A minibinder against THEM4

The target is the acyl-coenzyme A thioesterase THEM4 from Carboxydothermus.

Target sequence: MNEEEKSPNYCFACGKDNPYGLKLEFSYINDEAVAEFTARPEHQGYNGVMHGGLIATLLDEAMAQWLSFNGVRAVTAEMSIKFKKPVPIGVPLTVKGKMIYKKRKIYEMEGYVFGPEEQILAFAVAKFWQTEGEK

Starting binder sequence: GDFFDGLSEDDREFFEQLAEAFAKGDYKQVARMIFVYLGPNDDKKREEKAERVLDILKKMKADGGPENFKEFRDALKKDPDEAVDIYLDYIRQ

The predicted pose of the binder on its target:
Amino acid sequence: MNEEEKSPNYCFACGKDNPYGLKLEFSYINDEAVAEFTARPEHQGYNGVMHGGLIATLLDEAMAQWLSFNGVRAVTAEMSIKFKKPVPIGVPLTVKGKMIYKKRKIYEMEGYVFGPEEQILAFAVAKFWQTEGEK
Amino acid sequence: GDFFDGLSEDDREFFEQLAEAFAKGDYKQVARMIFVYLGPNDDKKREEKAERVLDILKKMKADGGPENFKEFRDALKKDPDEAVDIYLDYIRQ
């Protein structure tokens, strides 16, 4: 893996030096970006469940990490999220991102948050615009 | 192409690539492409996009493919939450 393609040290999602960050660590497995994560009490929205905005952060970072592993620098252009089930605090999650379709400089991506036994808790589709790549 | 007359340039490019995946028999890729085209949530344009997809699949004589792909195809007109479940079940097999 190219060191230049690793996430910034202070990134809220994956930065190792951000004291308030999620510190997600992704691996590239079977053409997917994959991370394990367990939400802490400070990540909650209501009643012991993870805040929806932070669930969106998990999904966005997973898709961005797939692109990073594949040498693509891109920005999120839009994301549509389905919150299927509450994401409980303290429960081990698996977060995944993958590319579905590429058209010119647009990457169409899917992201998933899985609970125990691969139950899908949240799902997203997104468009990322490649920011580098001279013709 | 002739199948794609009247489509925007972006839709034509999408459906040409969709047709290529279908011709290869890569039905999971076809399903994934359709689903990112539609999205997981109900909105005013989703129904129109679903009808467009189904019309194009019919013109491609998409009576081929495994039964579980046909189940996914038929779900495109269903409630979006139900369609999401059927899609996710199909691609994870």
């Amino acid at each position: 893996m190219n060191e230049e393609e690793k996430s910034p040290n202070y990134c809220f999602a994956c930065g190792k030096d951000n004291p308030y960050g999620l510190k997600l660590e992704f691996s590239y497995i079977n053409d997917e970006a994959v991370a394990e994560f367990t939400a802490r009490p400070e990540h909650q929205g209501y009643n012991g469940v993870m805040h929806g905005g932070l669930i969106a952060t998990l999904l966005d970072e997973a898709m961005a990490q797939w692109l990073s592993f594949n040498g693509v620098r891109a920005v999120t252009a839009e994301m549509s999220i389905k919150f299927k089930k509450p994401v409980p605090i303290g429960v081990p999650l698996t977060v995944k991102g993958k590319m579905i379709y590429k058209k010119r400089k647009i990457y169409e991506m899917e992201g998933y948050v899985f609970g125990p036994e691969e139950q899908i808790l949240a799902f997203a589709v997104a468009k990322f615009w490649q920011t580098e790549g001279e013709k | 192409g002739d199948f794609f007359d009247g489509l925007s340039e972006d839709d034509r490019e999408f459906f040409e690539q969709l047709a290529e995946a279908f011709a290869k028999g890569d039905y999971k890729q076809v399903a994934r492409m359709i689903f990112v085209y539609l999205g997981p949530n109900d909105d005013k344009k989703r129904e129109e996009k679903a009808e467009r997809v189904l019309d194009i699949l019919k013109k491609m004589k998409a009576d081929g493919g495994p039964e579980n792909f046909k189940e996914f195809r038929d779900a495109l007109k269903k409630d979006p939450d139900e369609a999401v479940d059927i899609y996710l079940d199909y691609i994870r097999q």

All structures and binding outcomes here are computational estimates, and none has been measured.

Round 1. The binder's edits are V to Y at position 36, V to Y at 84 and R to M at 92. Calculations indicate that they strongly disfavor complex formation, leaving no reliable pose, so the starting design stays. Binder V36, on helix 2, sits against target I100, E108, E110 and V125, where a tyrosine may be too large. Binder V84 only grazes the target, but methionine at 92 cannot keep the salt bridge to target E118.

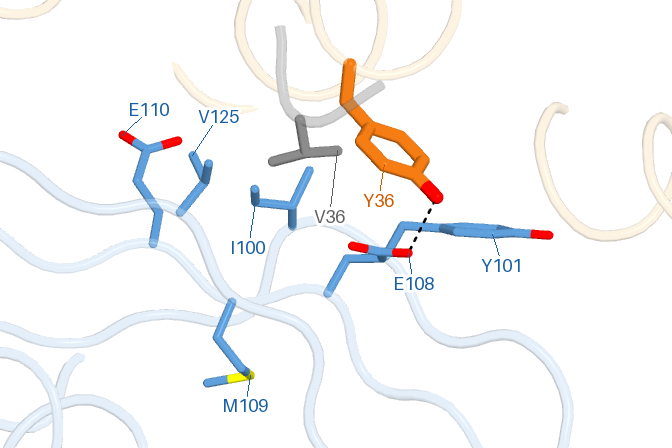
V to Y at position 36 near target I100, E108, E110 and V125, with the old side chain gray, the new one orange and target residues blue. The close-ups each come from a single predicted structure, whose polar contacts are dashed; the discussion ignores those that don't recur across predictions.

Round 2. With E to D at position 13, Y to F at 87 and L to F at 88, predicted association is heavily disfavored relative to the best design so far. The complex cannot be placed with confidence, and the edits are dropped. Phenylalanine lacks the hydroxyl that binder Y87 offers target E110, and aspartate shortens the reach toward target R104. A ring at 88 may also fit poorly where leucine meets target I120 and F123.

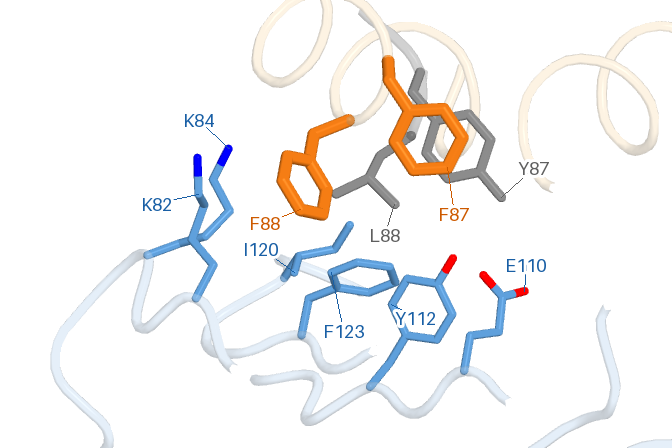
Y to F at position 87 and L to F at 88, near target E110, Y112, I120 and F123.

Round 3. Carrying V to F at position 36, Y to F at 37 and A to L at 50, the binder is greatly impaired in predicted binding and is set aside. No dependable pose emerges. Binder Y37 only brushes target E108, and A50 has no lasting contact, so suspicion falls on position 36. Both aromatics tried there accompany large losses, which suggests limited room, although neither is tested alone.

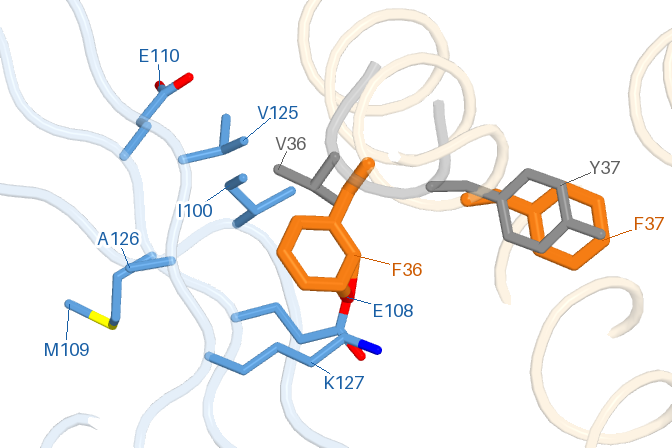
V to F at position 36 and Y to F at 37, near target I100, E108, E110 and V125.

Round 4. Modeling suggests that, upon E to A at position 13, R to I at 32 and R to K at 92, the binder loses much of its affinity. Its position becomes uncertain, and the starting design stands. Alanine cannot pair with target R104, while lysine at 92 keeps the charge with less reach. Isoleucine at 32 removes a positive charge near target K98, but any relief is hidden in the combined loss.

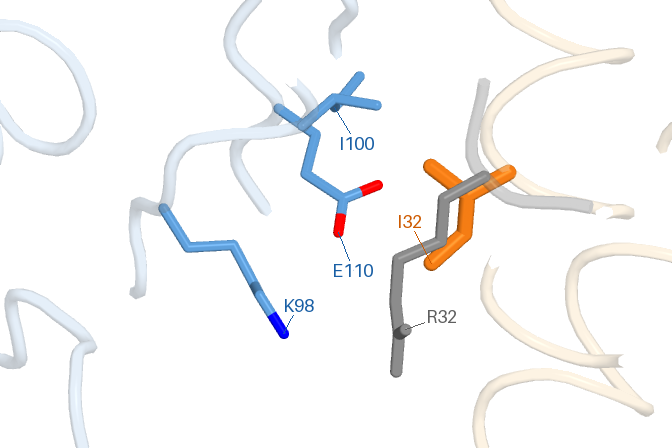
R to I at position 32, near target K98, I100 and E110.

Round 5. Calculations indicate that E to D at position 13, F to N at 14 and R to K at 32 strongly disfavor the complex. No trustworthy pose results, and none is kept. The edits at 13 and 32 conserve charge, whereas asparagine replaces the binder ring resting on target Y101 with a small polar group. That may loosen helix 1, especially beside the shortened acid.

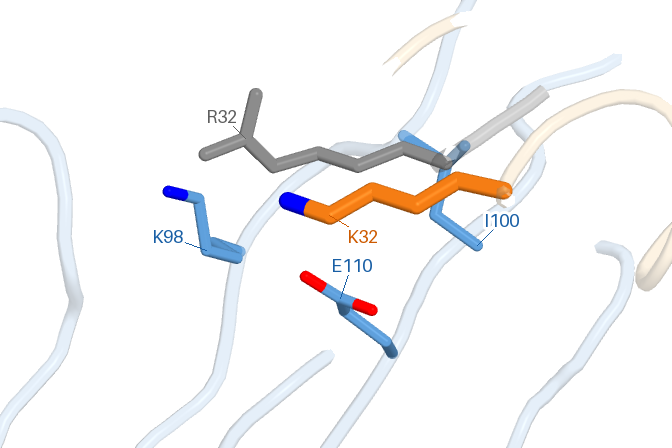
R to K at position 32, near target K98, I100 and E110.

Round 6. For the binder with Q to M at position 29, R to E at 32 and F to L at 35, predicted association falls far below the best design so far, which stays. The model finds no clear placement. Glutamate could in principle attract target K98. However, methionine lacks the amide with which binder Q29 can hydrogen-bond to the backbone of target I100, and leucine offers target F123 less surface than phenylalanine does.

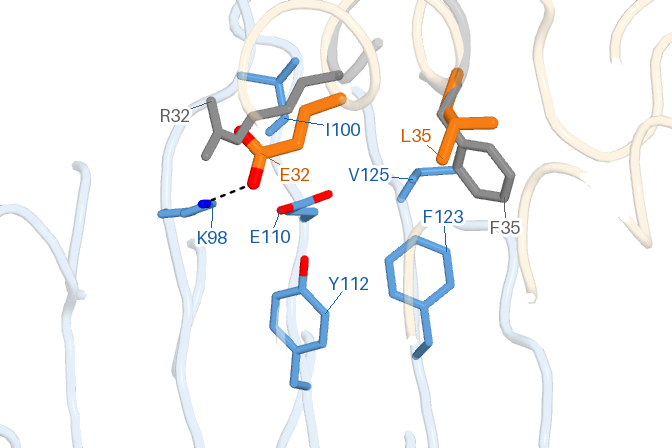
R to E at position 32 and F to L at 35, near target K98, I100, F123 and V125.

Round 7. Carrying E to I at position 13, F to A at 14 and I to A at 91, the binder is severely impaired in computed binding, has no credible pose and is discarded. Binder I91 hardly reaches target Y112, so helix 1 is the likelier source. It gives up both the charge facing target R104 and the ring covering target Y101.

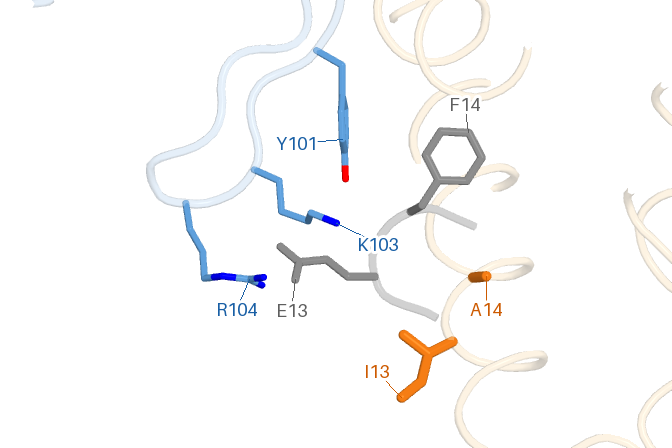
E to I at position 13 and F to A at 14, laid onto the earlier design's pose near target Y101, K103 and R104.

Round 8. Modeling suggests that E to K at position 13, L to F at 88 and R to S at 92 cost the binder much of its affinity. The pose is unresolved, and the starting design remains. Lysine brings a positive charge toward target K103 and R104, where repulsion is plausible. On helix 5, serine is too short to replace arginine's contacts with target F114, E118 and I120, and the bulkier ring returns at 88.

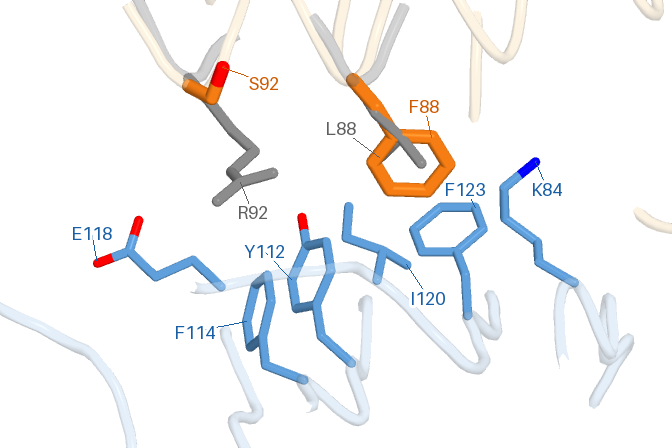
L to F at position 88 and R to S at 92, laid onto the earlier design's pose near target F114, E118, I120 and F123.

Round 9. Calculations indicate that R to F at position 32, V to L at 84 and D to W at 85 strongly disfavor complex formation. No convincing arrangement appears, and the edits are dropped. Tryptophan cannot form the salt bridge that binder D85 makes with target K84. All three side chains also become bulkier or more rigid, so crowding may contribute.

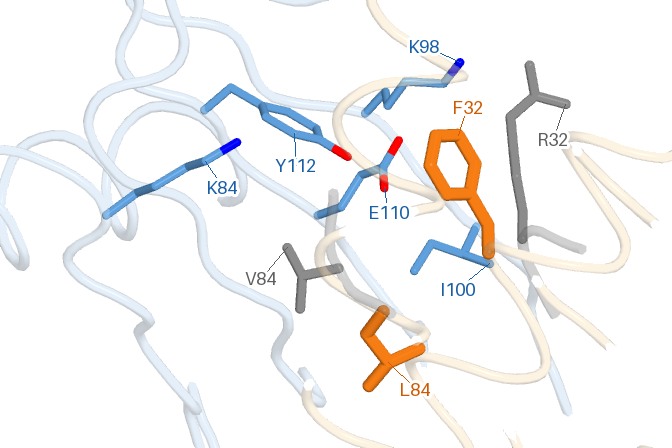
R to F at position 32 and V to L at 84, near target K84, K98, I100 and Y112.

Round 10. With G to F at position 39, E to Q at 47 and D to E at 89, predicted association is favored over the best design so far, and all three edits carry forward. Binder G39, at the end of helix 2, scarcely meets target V125. Phenylalanine there lies against target S80, F123 and V125, plausibly covering strand surface that glycine leaves open. Positions 47 and 89 make no persistent contact before or after, so F39 is the likeliest contributor, though it is not isolated.

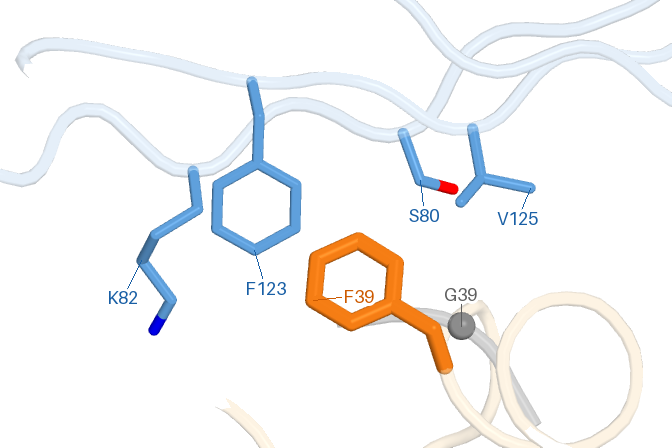
G to F at position 39, near target S80, K82, F123 and V125.

Round 11. Carrying E to D at position 13, F to L at 14 and F to Q at 39, the binder is greatly impaired in predicted binding, so the round 10 design stays. Binder Q39 keeps contact with target V125 but loses S80 and F123, consistent with a preference for a ring here. Binder D13 loses target K103 and the R104 salt bridge and only skims K102, suggesting that charge needs sufficient reach. Binder L14 still meets target Y101, but binder Q17 loses its hydrogen bond to the target K102 backbone.

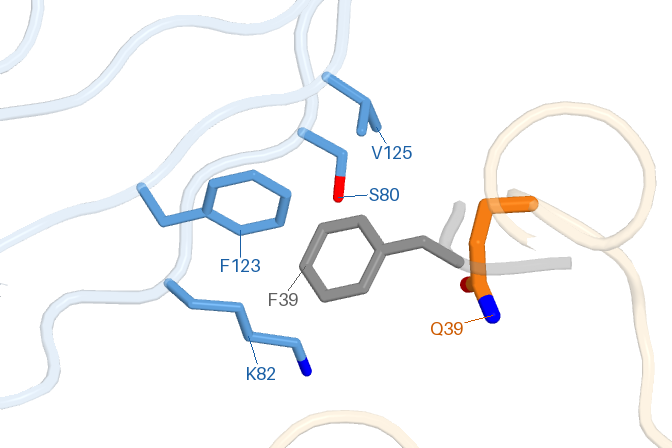
F to Q at position 39, near target S80, K82, F123 and V125.

Round 12. Modeling suggests that, upon E to N at position 13, R to Y at 32 and L to F at 88, the binder loses a great deal of affinity. It has no reliable placement and is not kept. Neutral asparagine cannot form the salt bridge to target R104. In the best design so far, binder R32 lies along target K98 and I100, and binder L88 against target I120 and F123. Rigid rings may suit those spots less well.

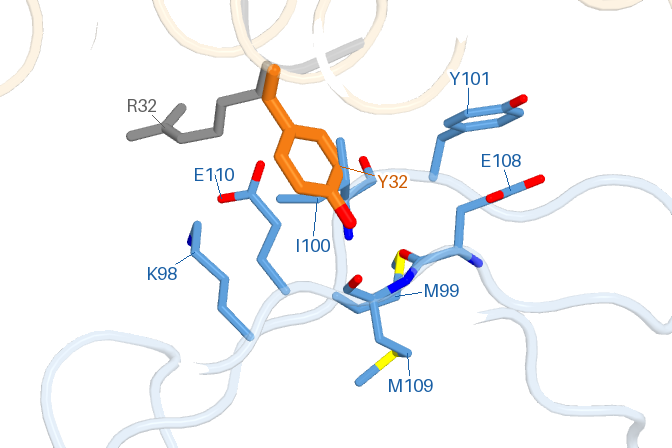
R to Y at position 32, laid onto the earlier design's pose near target K98, I100, Y101 and E110.

Round 13. Calculations indicate that D to P at position 43, R to K at 46 and A to P at 62 favor complex formation, and this becomes the best design so far. None of these positions contacts the target steadily, before or after, although binder E13 now rests against target R104 as well as pairing with its charge. Prolines early in helix 3 and in the loop at 62 might stiffen the binder, but the edited residues' contacts do not explain the gain.

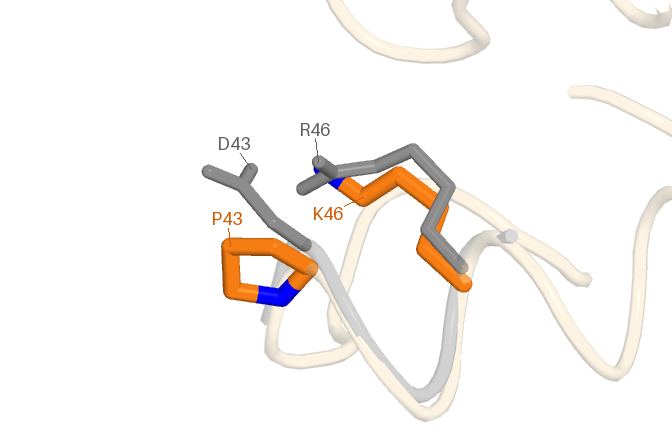
D to P at position 43 and R to K at 46, with no target residue close enough to draw.

Round 14. For the binder with N to A at position 41, K to R at 59 and R to V at 73, predicted association is favored over the best design so far, and the edits are kept. Binder N41 hydrogen-bonds to target I81 and K82 in the starting design, but has no stable contact by this round. Neither does its replacement, nor do positions 59 and 73 on helices 3 and 4. The contacts leave this improvement unexplained.

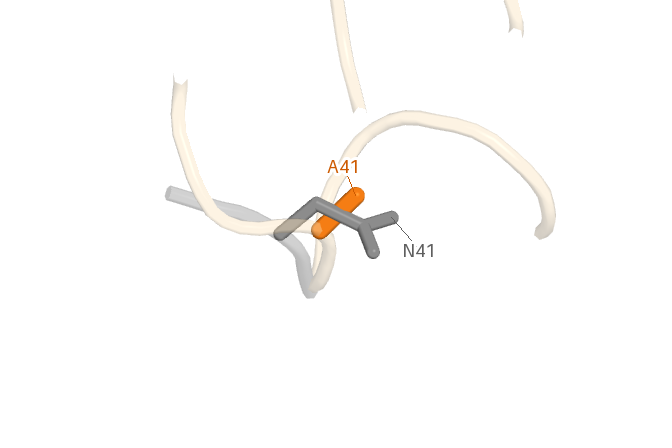
N to A at position 41, with no target residue close enough to draw.

Round 15. Carrying E to G at position 13, Q to N at 17 and P to N at 40, the binder is sharply impaired in computed binding, and the round 14 design stays. Glycine gives up target K103 and R104 and barely reaches Y101. The shorter amide at 17 meets target Y101 instead of bonding to the K102 backbone, and binder N40 only grazes target V125, which proline rests on.

The interface also seems to shift: binder V36 trades target Y101 and V125 for E108, and binder F39 loses target F123. New links from the binder F14 backbone to target Y101 and from binder D81 to target K82 apparently do not compensate.

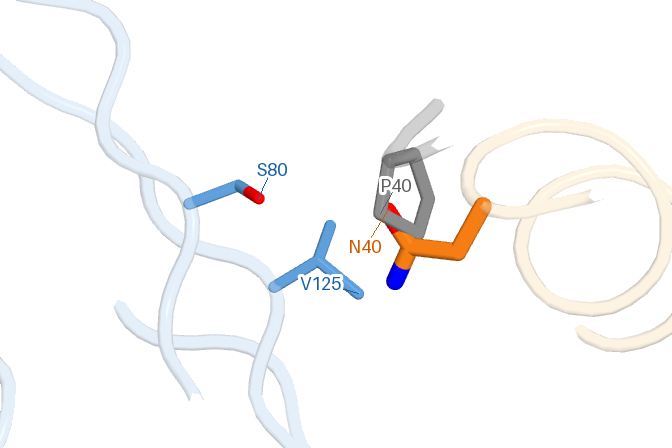
P to N at position 40, near target S80 and V125.

Round 16. Modeling suggests that, upon F to M at position 14, D to N at 85 and R to P at 92, the binder loses affinity, and the edits are dropped. Binder M14 still meets target Y101, but neutral N85 loses the salt bridge to target K84. Binder P92 loses arginine's contact with target I120 and may disturb the end of helix 5. Elsewhere, binder V36 leaves target E110, and binder R32 stops resting on target K98 while their like charges stay close.

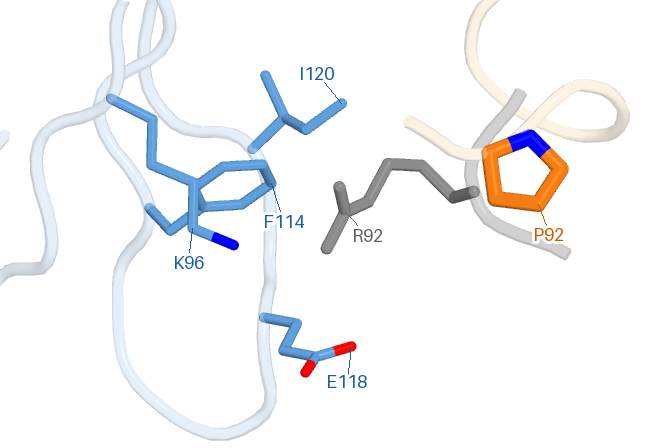
R to P at position 92, near target F114, E118 and I120.

The best design overall is that of round 14, which combines the edits of rounds 10, 13 and 14. It is predicted to bind far better than the starting design, with a confidently modeled interface.

Final binder sequence: GDFFDGLSEDDREFFEQLAEAFAKGDYKQVARMIFVYLFPADPKKKQEKAERVLDILKRMKPDGGPENFKEFVDALKKDPDEAVDIYLEYIRQ

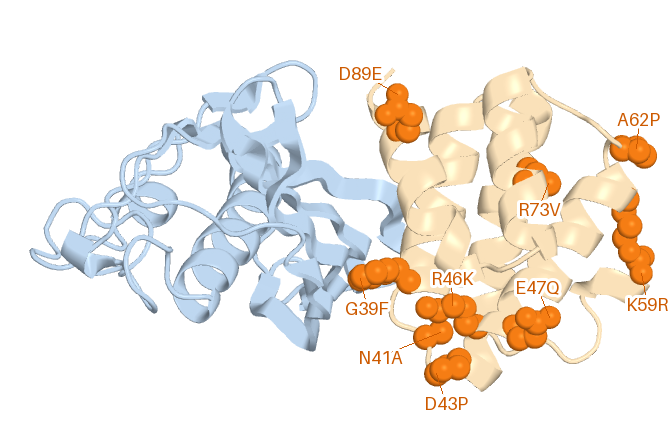
The whole final complex, with the target pale blue, the binder pale orange and side chains that differ from the start as orange spheres.

The predictions favor a binder that covers the target's strands with closely fitted nonpolar side chains. Binder F35 and F39 lie on target F123 and V125, with P40 also on V125 and V84 on F123. Compact binder V36 fits among target I100, Y101, E110 and V125. Binder F14 and M33 cover target Y101, L88 meets target Y112, I120 and F123, and the long arginines at 32 and 92 rest on target I100 and I120 respectively.

Around this patch, the predictions favor acids facing the target's basic loop residues: binder E9, D10 and E13 toward R104, and binder D85 toward K84. They also favor hydrogen-bonding side chains, with binder Q17 and Q29 reaching the backbone of target K102 and I100, and binder Y87 reaching target E110.

The predictions argue against aromatics at binder positions 32, 36 and 88, shortening or removing the acid at 13, neutralizing 85, and giving up the rings at 14 and 39. Every round combines edits, so these preferences are inferences, and some of the predicted gain comes with edits that make no steady contact with the target.